Substitutions in a minibinder against an Albugo Rieske protein

The target is a Rieske domain-containing protein from Albugo. Its site combines a strand near the N-terminus with a loop at the C-terminus.

Target sequence: MNNEPEGTEPAATLWFDSGLTVQDITEASHCMPQYEFGVTGTKRIKATSQSQRIGKCVTVNDVQVGIIKYDGKVYCIRNACPHQKAPLHLGDIEEINGVLCISCPRHHWPFALETGKCMIGVDLTAECFPVQLRKRRDGKHTLHIGFEALEKSTFCNENF

Starting binder, 63 residues: PYILEVRARDYARAAEAARRLGLRLIRAGDRRFAALRDREQLQRFIDIADELGGIRFRLVAEQ

In silico complex, binder last:
Amino acid sequence: MNNEPEGTEPAATLWFDSGLTVQDITEASHCMPQYEFGVTGTKRIKATSQSQRIGKCVTVNDVQVGIIKYDGKVYCIRNACPHQKAPLHLGDIEEINGVLCISCPRHHWPFALETGKCMIGVDLTAECFPVQLRKRRDGKHTLHIGFEALEKSTFCNENF
Amino acid sequence: PYILEVRARDYARAAEAARRLGLRLIRAGDRRFAALRDREQLQRFIDIADELGGIRFRLVAEQ
Repeated sequence: MNNEPEGTEPAATLWFDSGLTVQDITEASHCMPQYEFGVTGTKRIKATSQSQRIGKCVTVNDVQVGIIKYDGKVYCIRNACPHQKAPLHLGDIEEINGVLCISCPRHHWPFALETGKCMIGVDLTAECFPVQLRKRRDGKHTLHIGFEALEKSTFCNENF
Repeated sequence: PYILEVRARDYARAAEAARRLGLRLIRAGDRRFAALRDREQLQRFIDIADELGGIRFRLVAEQ
């Protein structure tokens, strides 16, 4: 998945405006890393660091997605953890064997942000969605999220 | 072909989205539907709905 300028994704992809810009997402790589305990030197960026909320959760195509920005690249993942549906956007960010991951806030299972693959050897994958940055007239870049199909859902609430 | 059920806080916006595609919303009681010909028209509807705001929709079962 790439944060490419508009125009090169497969024709089968449907793009939705998330309502967010790149500037709305906290740059996680600028947050001070912390260690809980440990000896291995794995750096961890807590989900809330120095009064900054790192992950963002929004609904796009009737899907709750978590959005993370790290080193300028924006990642989008289905927010419900595939293990037990904990909200992934509240997870800590860490690098495991050179792979950038988000760790589920409930059981701390790490999922690669690029692929959604669980890094602890379980055959479990968090669904990831491509992100396209589109330049707006004011110079900001809007985040568009790609889906292969419309989400089949009911209108859960009576209200819009 | 795609049949979308459409909901909006202000149905004038939803009607405008359909009109920009040369379509009319199909009324069935309180429910509104857009019949879209192909995936290109679907993406155009998504873009217009995102631009106008306040429009939700979902794919309903095929005819």

Initially, binder helix 2 lies along target A12 to D17, while binder strands 1 and 4 meet the target loop spanning L150 to F160. All structures and effects here are computational: each verdict comes from a prediction, with nothing measured in an assay. Substitutions are made in the template, meaning the best binder so far.

What does F57Y, in strand 4, do?

Result: It is predicted to boost binding, and this design becomes the template. F57 rests against target F16, whereas the more polar tyrosine only grazes target F16, L150 and F160. Binder R58 gains contact with target F160, while binder E5, R7 and R56 lose target F155. These contacts do not readily explain the gain.

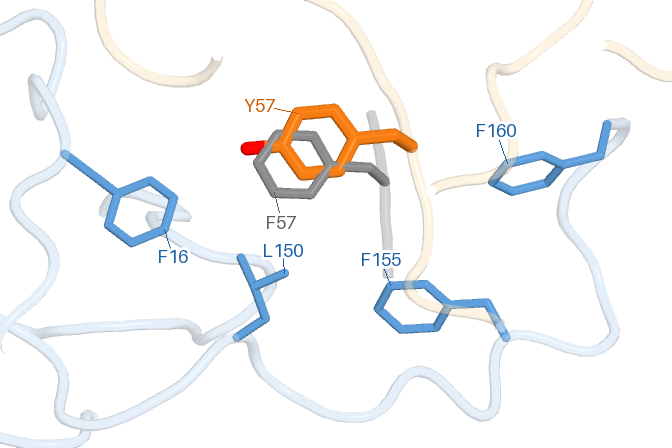
F57Y near target F16, L150, F155 and F160, with the old side chain gray, the new one orange and target residues blue. Throughout, dashed lines are the polar contacts of just the one model drawn; the text follows the consensus of the predictions, so the two can differ.

How does D50E+R58Q, in helix 2 and strand 4, compare?

Result: Predicted binding diminishes, so the template stays. In it, D50 hydrogen-bonds to the backbone of target D17, and R58 touches target F160. The new design cannot be placed reliably on the target. Either lengthening the acid or shortening and neutralizing the arginine could be responsible.

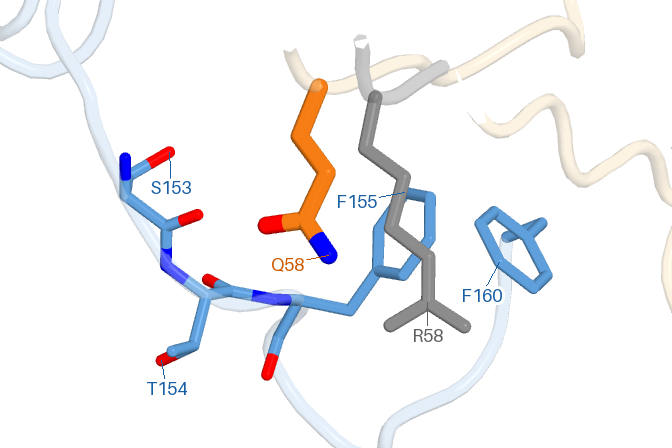
R58Q beside target S153, T154, F155 and F160.

What follows from I46L+R58E+L59T, in the same helix and strand?

Result: The design is predicted to diminish binding sharply. The template sets I46 against target L14 and F16, R58 against target F160, and L59 against target L150. The variant's position is uncertain, but reshaped hydrophobic packing, a reversed charge and a small polar replacement for leucine are all plausible costs.

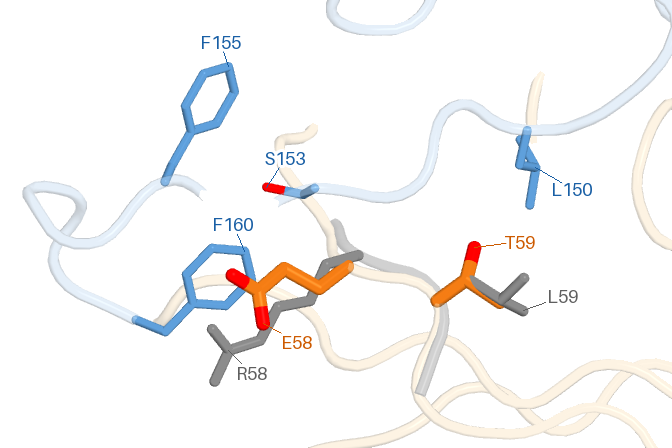
R58E+L59T overlaid on the template's pose, near target L150, S153, F155 and F160.

How does R39V+E51D+E62Q, with two substitutions in helix 2 and one in strand 4, fare?

Result: A boost in binding is predicted, and all three join the template. Valine keeps contact with target A12 but cannot make arginine's hydrogen bonds to the backbone of target A12 and E148. Binder positions 51 and 62 have no consistent contact before or after. Binder E5, R7 and R56 regain target F155, although other contacts go, including the salt bridge from R56 to target D62. The recovered packing may help, but no single substitution can be credited.

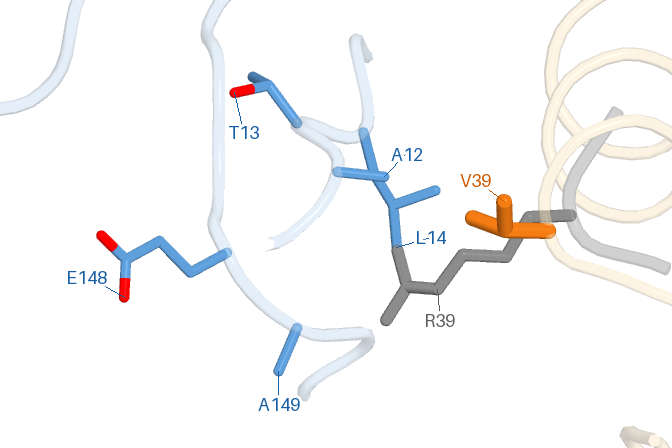
R39V beside target A12, L14 and E148.

What about A34V+D50E+R56K, in strand 3, helix 2 and strand 4?

Result: Modelled binding diminishes greatly. Binder position 34 remains without a steady partner. E50 keeps the backbone hydrogen bond to target D17 but brings its negative charge near that aspartate's, which suggests repulsion. K56 keeps target F160, loses target F155 and forms a salt bridge with target D62. The binder shifts, and its E5 and R7 also leave target F155.

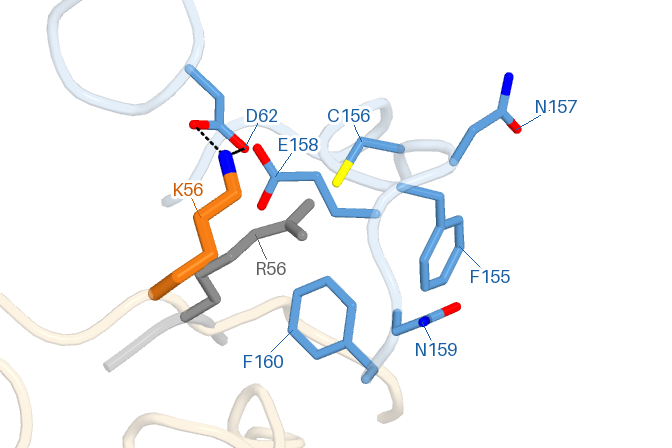
R56K with target D62 and F155 to F160.

What happens with A18L+R56K, in helix 1 and strand 4?

Result: This pair is predicted to boost binding and is carried forward. Binder position 18 has no lasting target contact either way. Lysine preserves arginine's packing against target F155 and F160 and adds hydrogen bonds to the backbone of target N157 and N159. Its amino group may suit the loop's carbonyls, though L18 could contribute indirectly. The previous design also carries R56K, so its loss probably involves A34V or D50E.

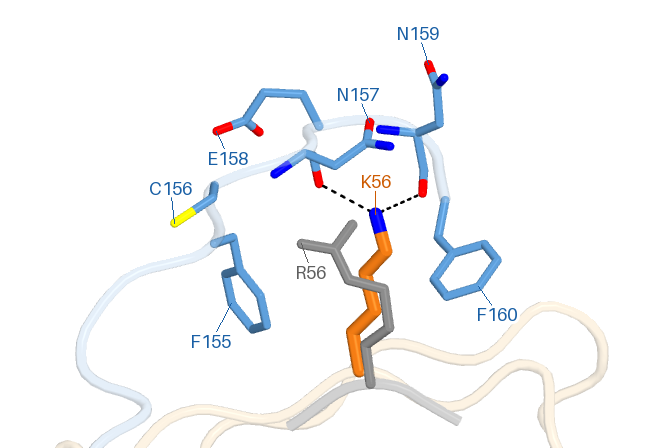
R56K with target F155, N157, N159 and F160.

How does L42W+Q43W+D47M, all in helix 2, compare?

Result: Binding is expected to diminish steeply. Template L42 meets target L14, Q43 lies against target W15 and hydrogen-bonds to its backbone, and D47 only brushes the target. No dependable arrangement emerges for the variant, perhaps because two tryptophans crowd the target strand.

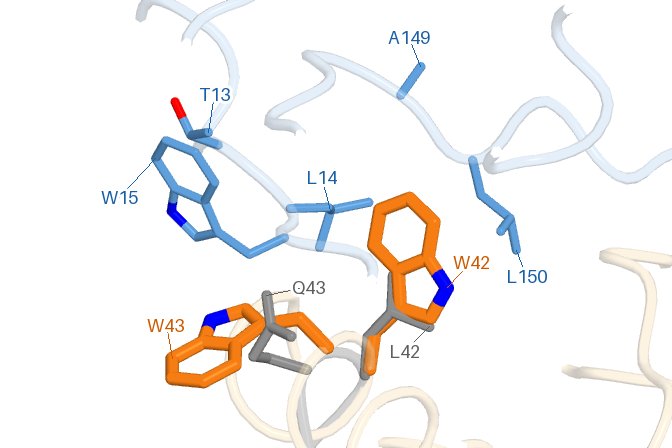
L42W+Q43W overlaid on the template's pose, near target L14, W15 and L150.

What is the effect of R7Y, in strand 1?

Result: It is predicted to diminish binding greatly. Both side chains contact target F155 and F160, but only arginine forms a salt bridge with target E158. Binder Y57 also loses its packing against target K152, and R58 against target S153 and T154. The positive charge may help hold this loop in place.

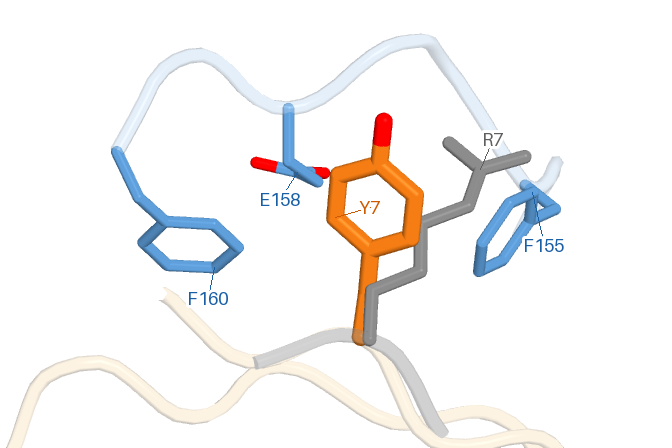
R7Y beside target F155, E158 and F160.

What does D38T+V39L+Q43D, in helix 2 and the preceding loop, do?

Result: Computed binding is much diminished. Template D38 has no steady partner, V39 touches target A12, and Q43 engages target W15. The variant's contacts are uncertain. Aspartate lacks glutamine's reach and hydrogen-bond donor, making Q43D a reasonable suspect.

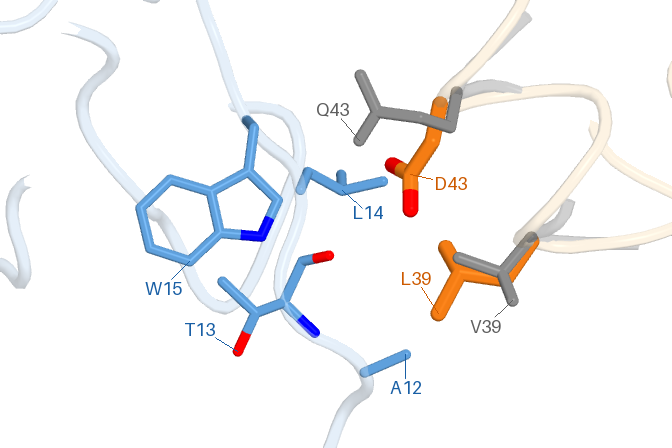
V39L+Q43D overlaid on the template's pose, near target A12 to W15.

How does L42F, in helix 2, fare?

Result: This substitution alone greatly diminishes predicted binding. Leucine sits against target L14, whereas the phenylalanine design finds no reliable placement. As with tryptophan, a broad aromatic ring may be the wrong shape here.

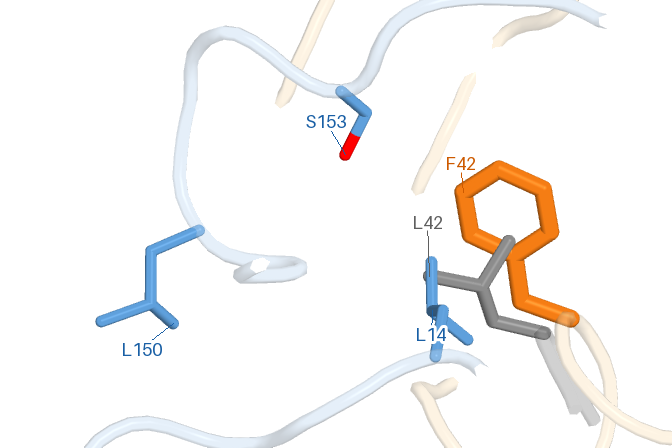
L42F near target L14, L150 and S153.

What follows from Q43R+D50N+Y57L, in helix 2 and strand 4?

Result: Together they are predicted to diminish binding steeply. Template Q43 and D50 hydrogen-bond to the backbone of target W15 and D17, respectively, and Y57 rests against target K152. Where the variant sits is unclear. Altering both polar links to the target strand may loosen the helix, although losing the tyrosine ring could also matter.

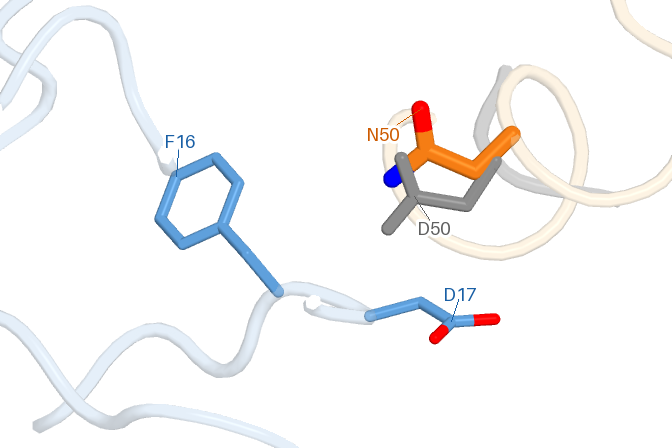
D50N overlaid on the template's pose, near target F16 and D17.

What does L42I, in helix 2, do?

Result: Modelled binding diminishes sharply. Isoleucine, like leucine, reaches target L14, but the binder shifts: its E5, R7 and K56 lose target F155, while its E5 and R58 pick up target F160. Since the two side chains are the same size, the position of the branch appears to matter.

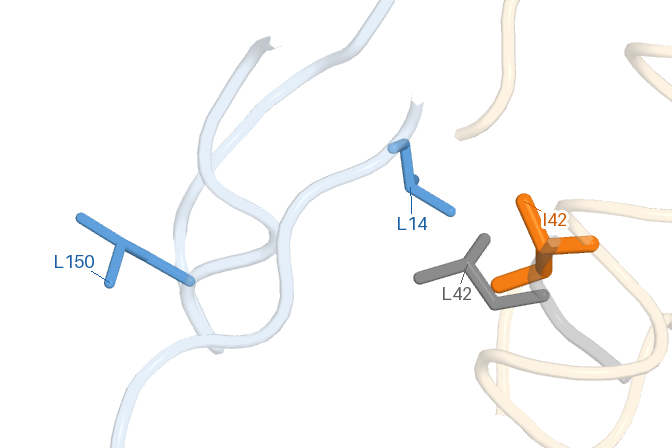
L42I beside target L14 and L150.

How does Y11L+V39R, in helices 1 and 2, compare?

Result: Predicted binding is essentially unchanged, and the template stays. Binder position 11 has no consistent target contact with either residue. R39 touches target A12, as valine does, and restores hydrogen bonds to the backbone of target A12 and E148. Those bonds bring no net gain, perhaps because they compete with water or because Y11L offsets them.

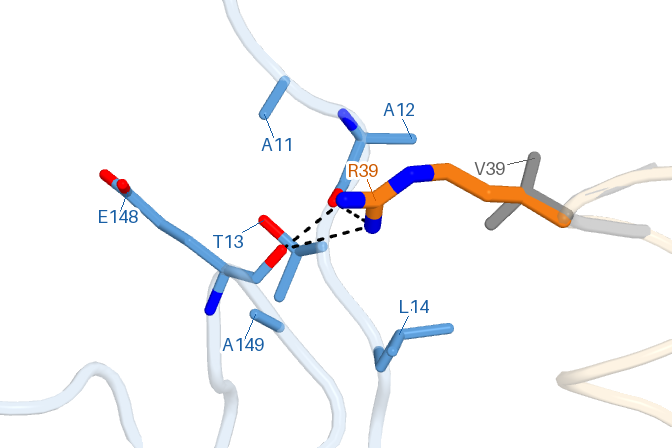
V39R near target A12, L14 and E148.

What happens with D50R+R58E, in helix 2 and strand 4?

Result: The two charge reversals are expected to diminish binding greatly. Template D50 engages target D17, while R58 lies along target S153 to F155 and hydrogen-bonds to the S153 backbone. Arginine might seem a natural partner for target D17, but the existing hydrogen bond is to its backbone, where arginine cannot replace aspartate as an acceptor. Since the variant has no dependable placement, either substitution could be at fault.

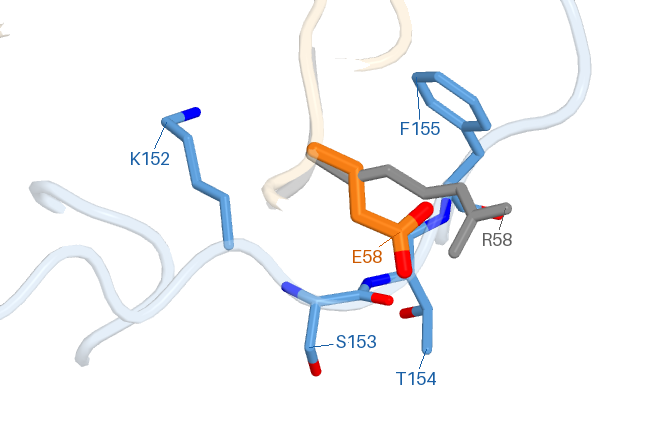
R58E overlaid on the template's pose, near target K152 to F155.

What about R9M+Y57L+L59M, in a loop and strand 4?

Result: Computed binding diminishes by a wide margin. M9 keeps arginine's contact with target F160. L57 gives up tyrosine's packing against target K152 and only skims target L150 and F155. M59 still meets target L150 but loses the main-chain hydrogen bond to target K152. A poorer fit along strand 4 may outweigh a new salt bridge between binder D47 and target R134.

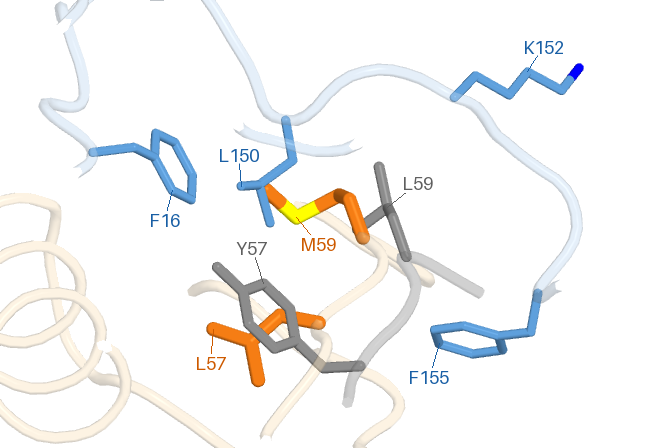
Y57L+L59M near target F16, L150, K152 and F155.

How does V39I+L59F, in helix 2 and strand 4, fare?

Result: The pair is predicted to diminish binding sharply. I39 retains target A12 and also reaches target L14. F59 merely grazes target L150 and K152, losing leucine's packing and main-chain hydrogen bond. The ring may keep the two backbones apart, though its effect is not isolated from V39I.

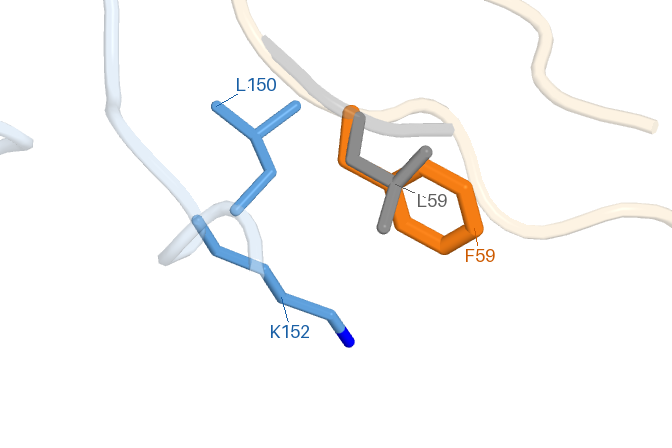
L59F beside target L150 and K152.

What is the effect of L42S+Q43I+I55L, in helix 2 and strand 4?

Result: Expected binding is greatly diminished. Template L42 and Q43 engage target L14 and W15, while I55 only brushes target F160. The variant's contacts cannot be assigned, but serine offers little hydrophobic surface and isoleucine's side chain cannot hydrogen-bond, so the helix substitutions are the likelier causes.

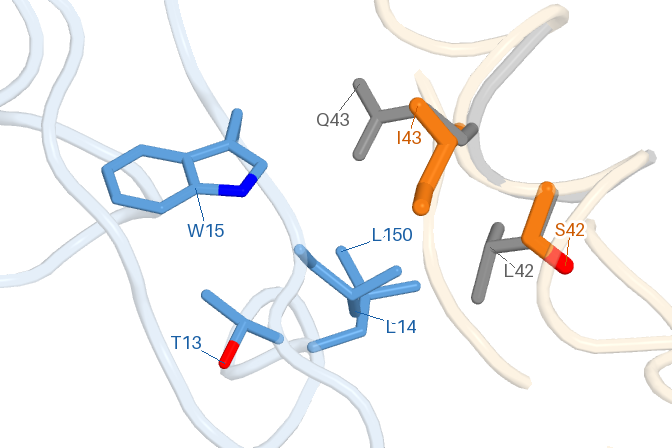
L42S+Q43I overlaid on the template's pose, near target T13, L14, W15 and L150.

The best design overall carries A18L+R39V+E51D+R56K+F57Y+E62Q and is predicted to bind far better than the starting binder, with a confidently modelled interface.

Final binder: PYILEVRARDYARAAEALRRLGLRLIRAGDRRFAALRDVEQLQRFIDIADDLGGIKYRLVAQQ

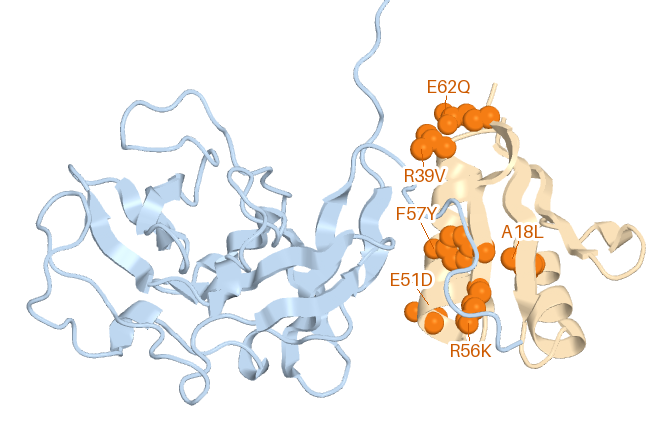
The final complex, with the target pale blue, the binder pale orange and side chains that differ from the start as orange spheres.

Along the target's L14 to D17 strand, the predictions favor a helix with aliphatic L42 and I46 for packing, and Q43 and D50 for hydrogen bonds to the target backbone. Shape seems critical at binder position 42, where even isoleucine is costly. Binder position 39 appears to accept valine or arginine.

At the target's C-terminal loop, the predictions favor long, positively charged binder side chains: R7 pairs with target E158, K56 and R58 hydrogen-bond to the loop backbone, and all three lie against target F155. Binder Y57 is preferred to phenylalanine, and L59 fits target L150 while its main chain bonds to target K152. The clearest things to avoid are reshaping L42 and removing R7's charge. Combined substitutions also argue, less directly, against an acid at position 58 and against replacing Q43, D50 or L59.